# A nanobody on the helices of a Halomonas protein

The surface this nanobody covers is largely helical, with a little strand and loop alongside, and it mixes nonpolar side chains with charged ones. It belongs to a gamma-butyrobetaine hydroxylase-like N-terminal domain-containing protein from Halomonas.

Target sequence: MTAIANSREHLRHTIAPPDGVHLNRRTREVEIRWPDGRTDRLACLTLRAACACSSCLHAKRSGRLALYDADITVVNAKPFGVSGLQLFFSDGHSRGVFPWAYLRELGGAE

Starting nanobody: QVKLEESGGGLVQAGGSLRLSCAASGSVSRILLLGWFRQAPGKEREFVADIDKYFDSTYYADSVKGRFTIYRDNYKNTVYLQMNSLKPEDTAVYYCNAILIIGSPSYWGQGTQVTVSS

Computed backbone of the complex, before any changes:
Amino acid sequence: MTAIANSREHLRHTIAPPDGVHLNRRTREVEIRWPDGRTDRLACLTLRAACACSSCLHAKRSGRLALYDADITVVNAKPFGVSGLQLFFSDGHSRGVFPWAYLRELGGAE
Amino acid sequence: QVKLEESGGGLVQAGGSLRLSCAASGSVSRILLLGWFRQAPGKEREFVADIDKYFDSTYYADSVKGRFTIYRDNYKNTVYLQMNSLKPEDTAVYYCNAILIIGSPSYWGQGTQVTVSS
Repeated sequence: MTAIANSREHLRHTIAPPDGVHLNRRTREVEIRWPDGRTDRLACLTLRAACACSSCLHAKRSGRLALYDADITVVNAKPFGVSGLQLFFSDGHSRGVFPWAYLRELGGAE
Repeated sequence: QVKLEESGGGLVQAGGSLRLSCAASGSVSRILLLGWFRQAPGKEREFVADIDKYFDSTYYADSVKGRFTIYRDNYKNTVYLQMNSLKPEDTAVYYCNAILIIGSPSYWGQGTQVTVSS
């Protein structure tokens, strides 16, 4: 009862939204063009493994190994307010909202 | 490589308060969740509370809601657990825990003892 809305109530953007988002099914990447001219290409598998929705976070807290289809794709993407992007994955997972700052950090991955 | 250093544990009477601190260092940019688990003697380690990097969203175990508050320092990669209205059943070793965006399981601190006397 008590935790139901917490993540959504605290959602906020920390950087400006991108100029464009492109879903590349052939490469299984999400391409993000940022206002500063940088373009990031994020593997769909990386994005699926990085999902921070409440159920994915719960699984991570439980220590469970997550197994994802190597062929996973992002089949749709919708803006979530001004704060981020909701991604719809080919495995039916659609609860993931990715803040722009999070996507930017994933694209700068070490 | 993330290192977690806890502090603030100790002995306190029931009804009292303590504040735990956990300072994260190393490759901290990849931390998604920073928070606390606890383990009483003879029991399994259980989740207490955490806070996420991007939304400042907090999540608490039912047994501590309303009594414990987790918060972070914006500049220091430090998380605090304010524990109020402590009960003897809160007695445990408290471990800081960092869950990363990608990769292996979480990182753990060495633990700090909290003892609540009746």

Residues are numbered sequentially along each chain, without an antibody numbering scheme. Every structure and outcome here comes from computer prediction, with nothing measured in a lab.

At the start, the nanobody's Phe47, Asp50 and Tyr59 gather around the target's Arg61, while its Leu32 and Tyr54 meet the target's Tyr102. Each mutant changes one nanobody residue and is compared with the baseline, the best design up to that point.

## The CDR2 and CDR3 loops

Q: What does proline in place of Asp56 do? This CDR2 aspartate only grazes the target's His10.

A: The mutation is predicted to be neutral and is not kept. The pose shifts, proline finds no lasting partner, and the nanobody's Phe55 gains contact with the target's Val97.

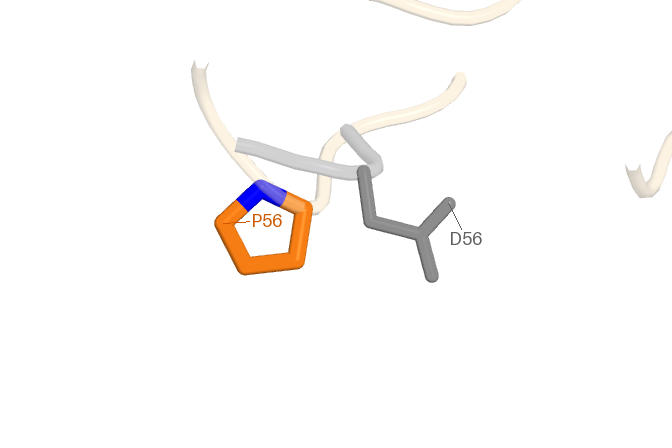
Proline in place of Asp56, with the old binder laid onto the new pose; old side chains are gray, new ones orange and target residues blue, though none is near enough to draw here. These views use one predicted model apiece and draw its polar contacts as dashes; the text goes by what most predictions agree on, which may be fewer bonds.

Q: How about leucine in place of Ile102, a CDR3 residue resting on the target's Ala50?

A: This mutant ranks better and becomes the baseline. Leucine lightly touches the target's Thr46 and Ala50. Its different branching may suit this helical patch, though such faint contacts do not explain the gain.

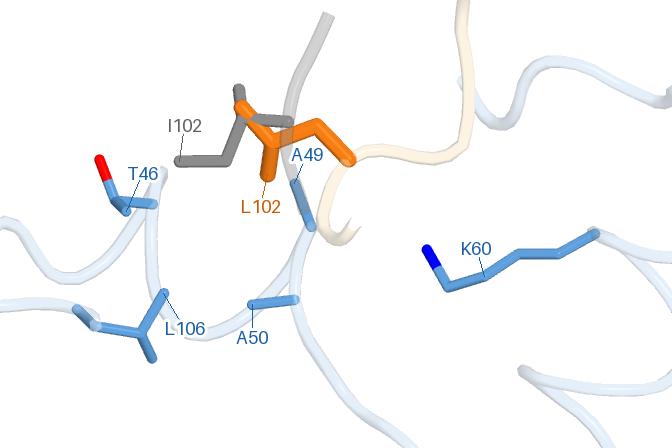
Leucine in place of Ile102, with the target's Thr46, Ala49, Ala50, Lys60 and Leu106.

## In and around the Arg61 patch of the target

Q: Leu33, in CDR1, lies against the target's Leu57 and Arg61. What happens with methionine in place of Leu33?

A: The mutant ranks far worse, so leucine stays. No reliable binding pose emerges, leaving no new contacts to read. Leucine's compact, branched shape may fit where a longer, more flexible chain does not.

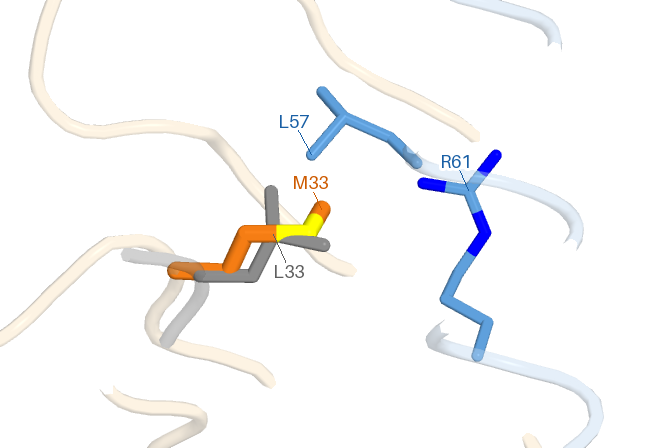
Methionine in place of Leu33, near the target's Leu57 and Arg61.

Q: And glycine in place of Ser104, a CDR3 residue with no regular partner on the target?

A: It scores about level with the baseline and is set aside. Glycine makes no lasting contact either, and the nanobody's Leu32 loses touch with the target's Ala52 at no evident cost.

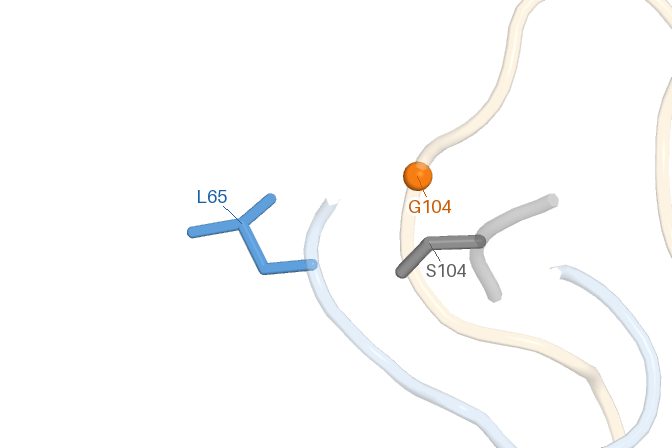
Glycine in place of Ser104, near the target's Leu65.

Q: Ile99, in CDR3, leans on the target's Lys60 and Arg61. What comes of leucine in place of Ile99?

A: The swap is predicted to be strongly deleterious and is dropped. The nanobody can no longer be placed with confidence. The two residues are isomers, so isoleucine's branch near the backbone probably matters, either for packing or for the loop's shape.

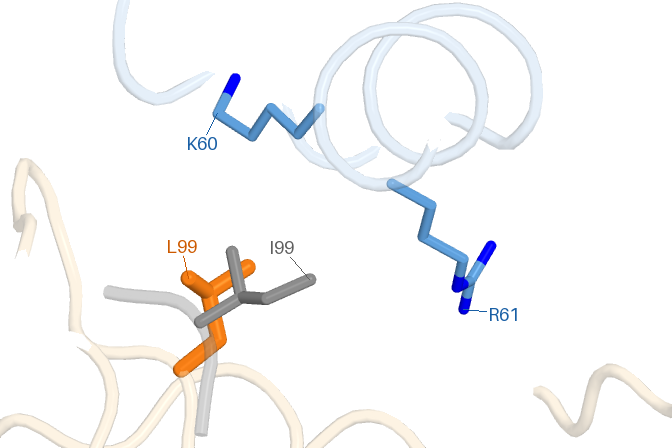
Leucine in place of Ile99, beside the target's Lys60 and Arg61.

Q: What about threonine in place of Asp50? This CDR2 aspartate sits against the target's Arg61 and forms a salt bridge with it.

A: The mutant scores far below the baseline, and aspartate remains. The predicted pose becomes unreliable. Uncharged threonine cannot form a salt bridge, which is the likely reason.

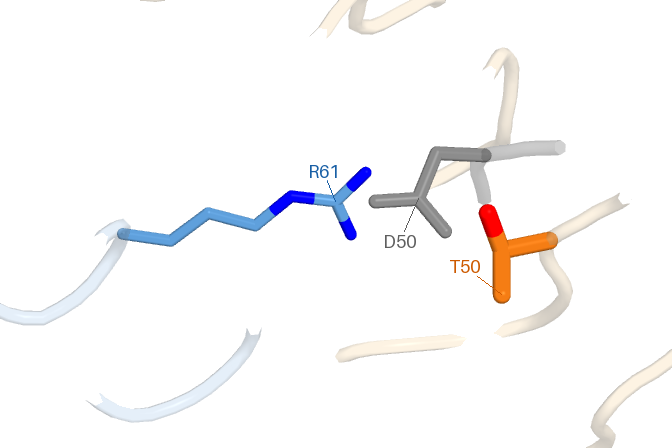
Threonine in place of Asp50, beside the target's Arg61.

## CDR2 and the target's N-terminal end

Q: Lys53, in CDR2, brushes the target's Arg12. How does leucine in place of Lys53 fare?

A: It is predicted to stabilize the complex and is carried forward. The pose shifts, and leucine settles against the target's Leu11. Trading a positive charge near an arginine for a nonpolar contact plausibly helps.

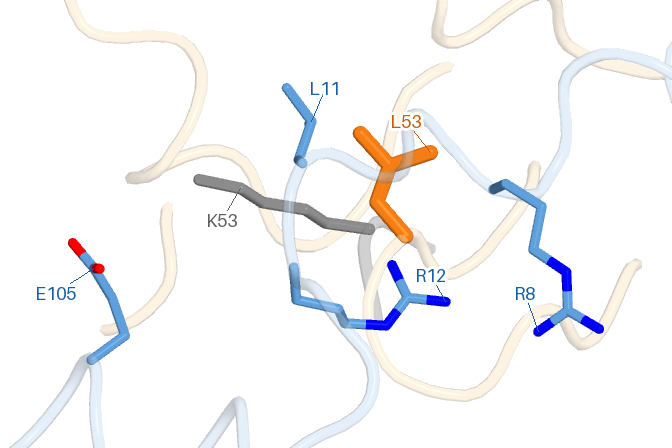
Leucine in place of Lys53, with the target's Arg8, Leu11, Arg12 and Glu105.

Q: What follows from valine in place of Leu53, the residue now touching the target's Leu11?

A: Valine ranks worse, so leucine holds the position. A backbone hydrogen bond to the target's His13 replaces the Leu11 contact, and the nanobody's Leu32 parts from the target's Ala52. Valine may simply be too short to reach Leu11.

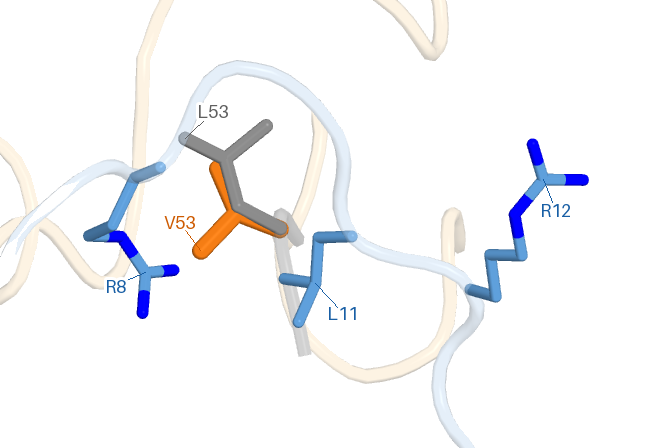
Valine in place of Leu53, with the target's Arg8, Leu11 and Arg12.

Q: Ser57, also in CDR2, has no consistent contact with the target. What is the effect of threonine in place of Ser57?

A: The ranking hardly moves, and the baseline stands. Threonine finds no partner either, so its extra methyl group probably has nothing to act on.

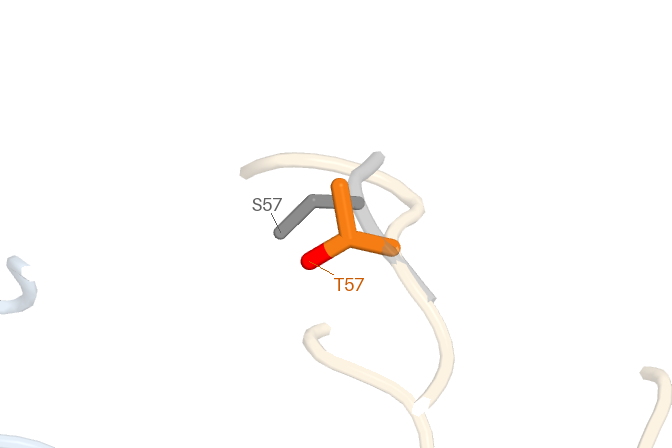
Threonine in place of Ser57, with no target residue close enough to show.

## CDR3 and the target's helices

Q: Ile101 lies along the target's Tyr102, Glu105 and Leu106. What does methionine in place of Ile101 bring?

A: The mutation is predicted to be beneficial and joins the baseline. Methionine keeps those contacts, and its backbone now forms a hydrogen bond with the target's Lys60. A slim, flexible side chain may let the loop settle more comfortably against the helix.

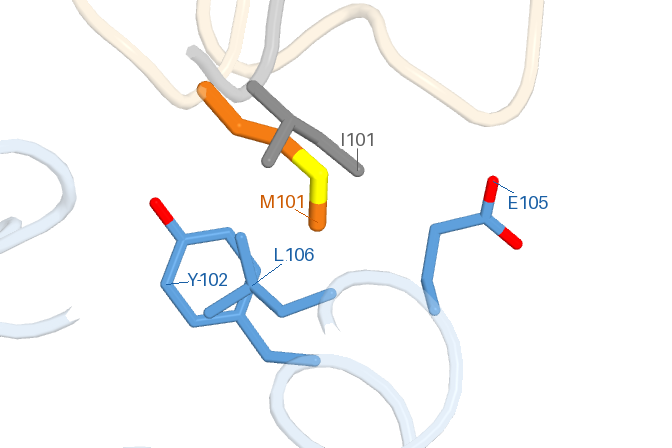
Methionine in place of Ile101, against the target's Tyr102, Glu105 and Leu106.

Q: How about glutamine in place of Ser106, a CDR3 residue that makes no sustained contact with the target?

A: The two versions rank about the same, and serine stays. Glutamine does reach the backbone of the target's Lys60 with a hydrogen bond. An exposed bond like this may be worth little, since water can satisfy the same groups.

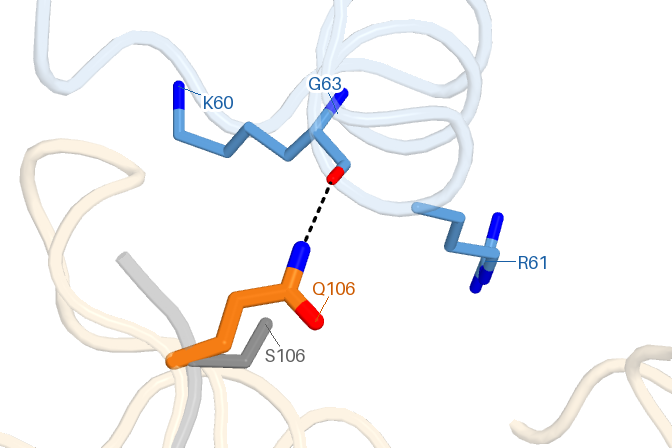
Glutamine in place of Ser106, near the target's Lys60, Arg61 and Gly63.

Q: The nanobody's Leu102 by now rests on the target's Thr46, Ala49 and Ala50. What happens with phenylalanine in place of Leu102?

A: This mutant scores below the baseline and is discarded. The ring only skims the target's Ala49, Ala50 and Lys60. With leucine ahead of both isoleucine and phenylalanine, shape seems to count for more here than nonpolar bulk.

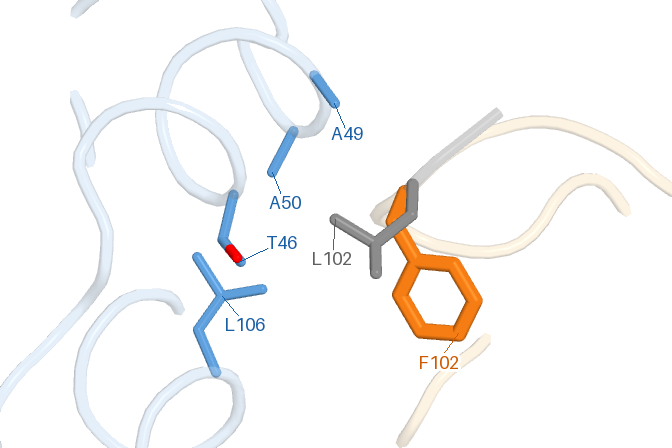
Phenylalanine in place of Leu102, with the target's Thr46, Ala49, Ala50 and Leu106.

Q: And tyrosine in place of Met101, which touches the target's Tyr102, Glu105 and Leu106 and bonds through its backbone to Lys60?

A: It is predicted to destabilize the complex severely, so methionine remains. The pose shifts, and tyrosine meets the target's Ala101 and Tyr102 while giving up Glu105, Leu106 and the hydrogen bond. The nanobody's Ile99 gains the target's Arg61, but its Phe55 loses the target's Ala52. A rigid ring is probably too bulky for a spot that accepts isoleucine and methionine.

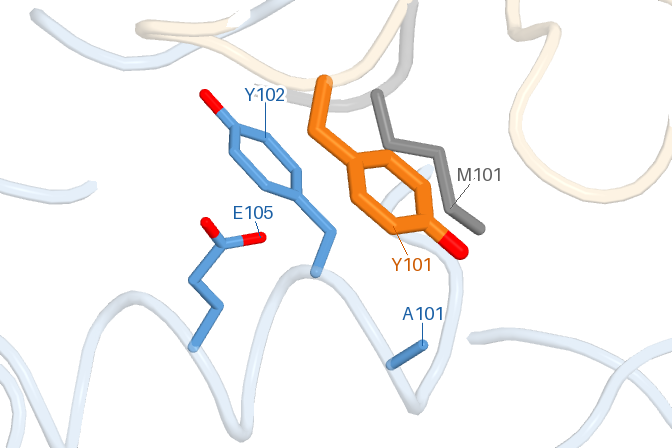
Tyrosine in place of Met101, with the old binder laid onto the new pose and the target's Ala101, Tyr102 and Glu105 shown.

Q: Leu100, in CDR3, has no steady partner on the target. What does histidine in place of Leu100 do?

A: Histidine ranks better and is kept. It only grazes the target's Lys60, so the benefit may be indirect. The nanobody's Arg30 gains hydrogen bonds to the target's backbone at Leu106 and Gly108, and the backbone of its Met101 bonds to the target's Tyr102. Meanwhile, its Leu33 loses the target's Arg61 and its Phe55 loses the target's Ala52.

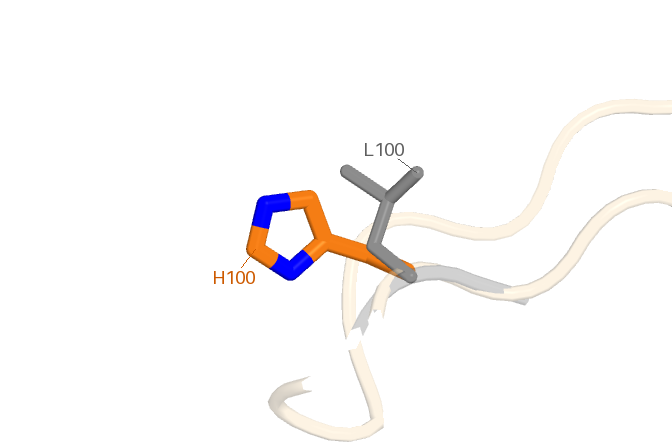
Histidine in place of Leu100, with no target residue near enough to draw.

## The CDR2 and CDR1 loops

Q: The nanobody's Asp52, in CDR2, lightly touches the target's Ala52 and Leu57. What comes of alanine in place of Asp52?

A: The mutant scores above the baseline and replaces it. The new alanine just brushes the target's Leu57. The nanobody's Tyr54 gains the target's Glu105, and its Phe55 trades the target's Val97 for Ala52 and Tyr102, while the bond from its Met101 to that tyrosine disappears. Removing a charge beside nonpolar residues may help the neighboring rings settle in.

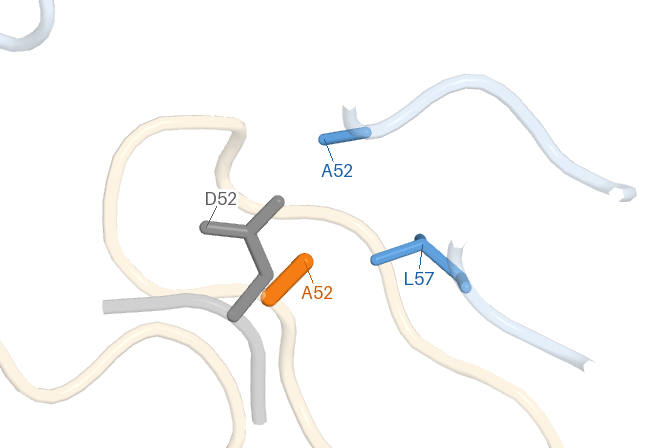
Alanine in place of Asp52, near the target's Ala52 and Leu57.

Q: What about alanine in place of Val28, a CDR1 residue with no lasting hold on the target?

A: The change is predicted to be neutral, and valine stays. Alanine has no regular partner either, suggesting that this side chain contributes little to the interface.

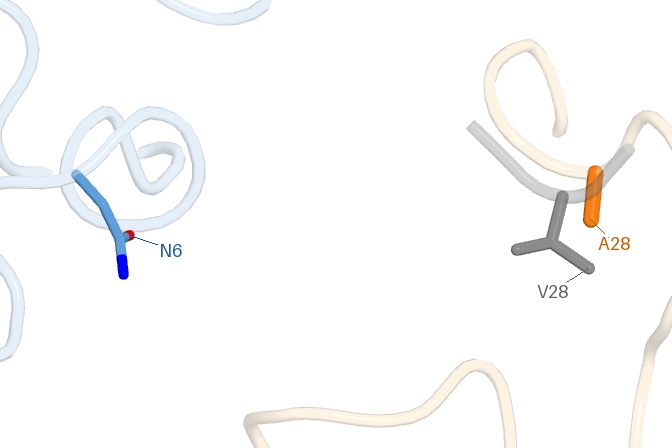
Alanine in place of Val28, near the target's Asn6.

## The whole interface

The best design carries alanine in place of Asp52, leucine in place of Lys53, histidine in place of Leu100, methionine in place of Ile101 and leucine in place of Ile102. It ranks far better than the start, and its interface is predicted with confidence.

Final nanobody: QVKLEESGGGLVQAGGSLRLSCAASGSVSRILLLGWFRQAPGKEREFVADIALYFDSTYYADSVKGRFTIYRDNYKNTVYLQMNSLKPEDTAVYYCNAIHMLGSPSYWGQGTQVTVSS

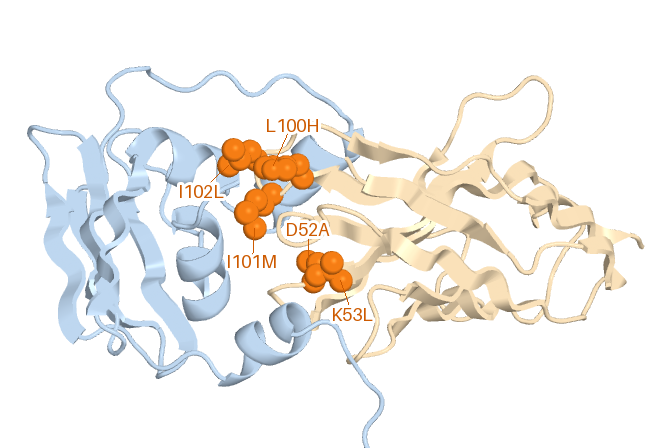
The final complex, with the target pale blue, the binder pale orange and the side chains that differ from the start as orange spheres.

Around the target's Leu57, Lys60 and Arg61, the predictions favor a binder that keeps Asp50 for the salt bridge, with Leu33 and Ile99 for close packing. The binder's Phe47 and Tyr59 also flank that arginine, though neither is tested.

Along the target's helices, they favor flexible methionine at binder position 101, facing Tyr102, Glu105 and Leu106, and leucine at 102, over the target's Ala49 and Ala50. The binder's untested Leu32, Tyr54 and Phe55 surround the target's Tyr102, and its Arg30 pairs with the target's Glu105. Small, uncharged alanine is preferred at binder position 52, leucine at 53 and histidine at 100, the last perhaps acting through its neighbors. The changes tried at 28, 56, 57, 104 and 106 make little difference.

In the binder, the predictions argue against aromatic rings at 101 or 102, shortening Leu53, removing the charge of Asp50, and assuming that a similar nonpolar residue can stand in for Leu33 or Ile99.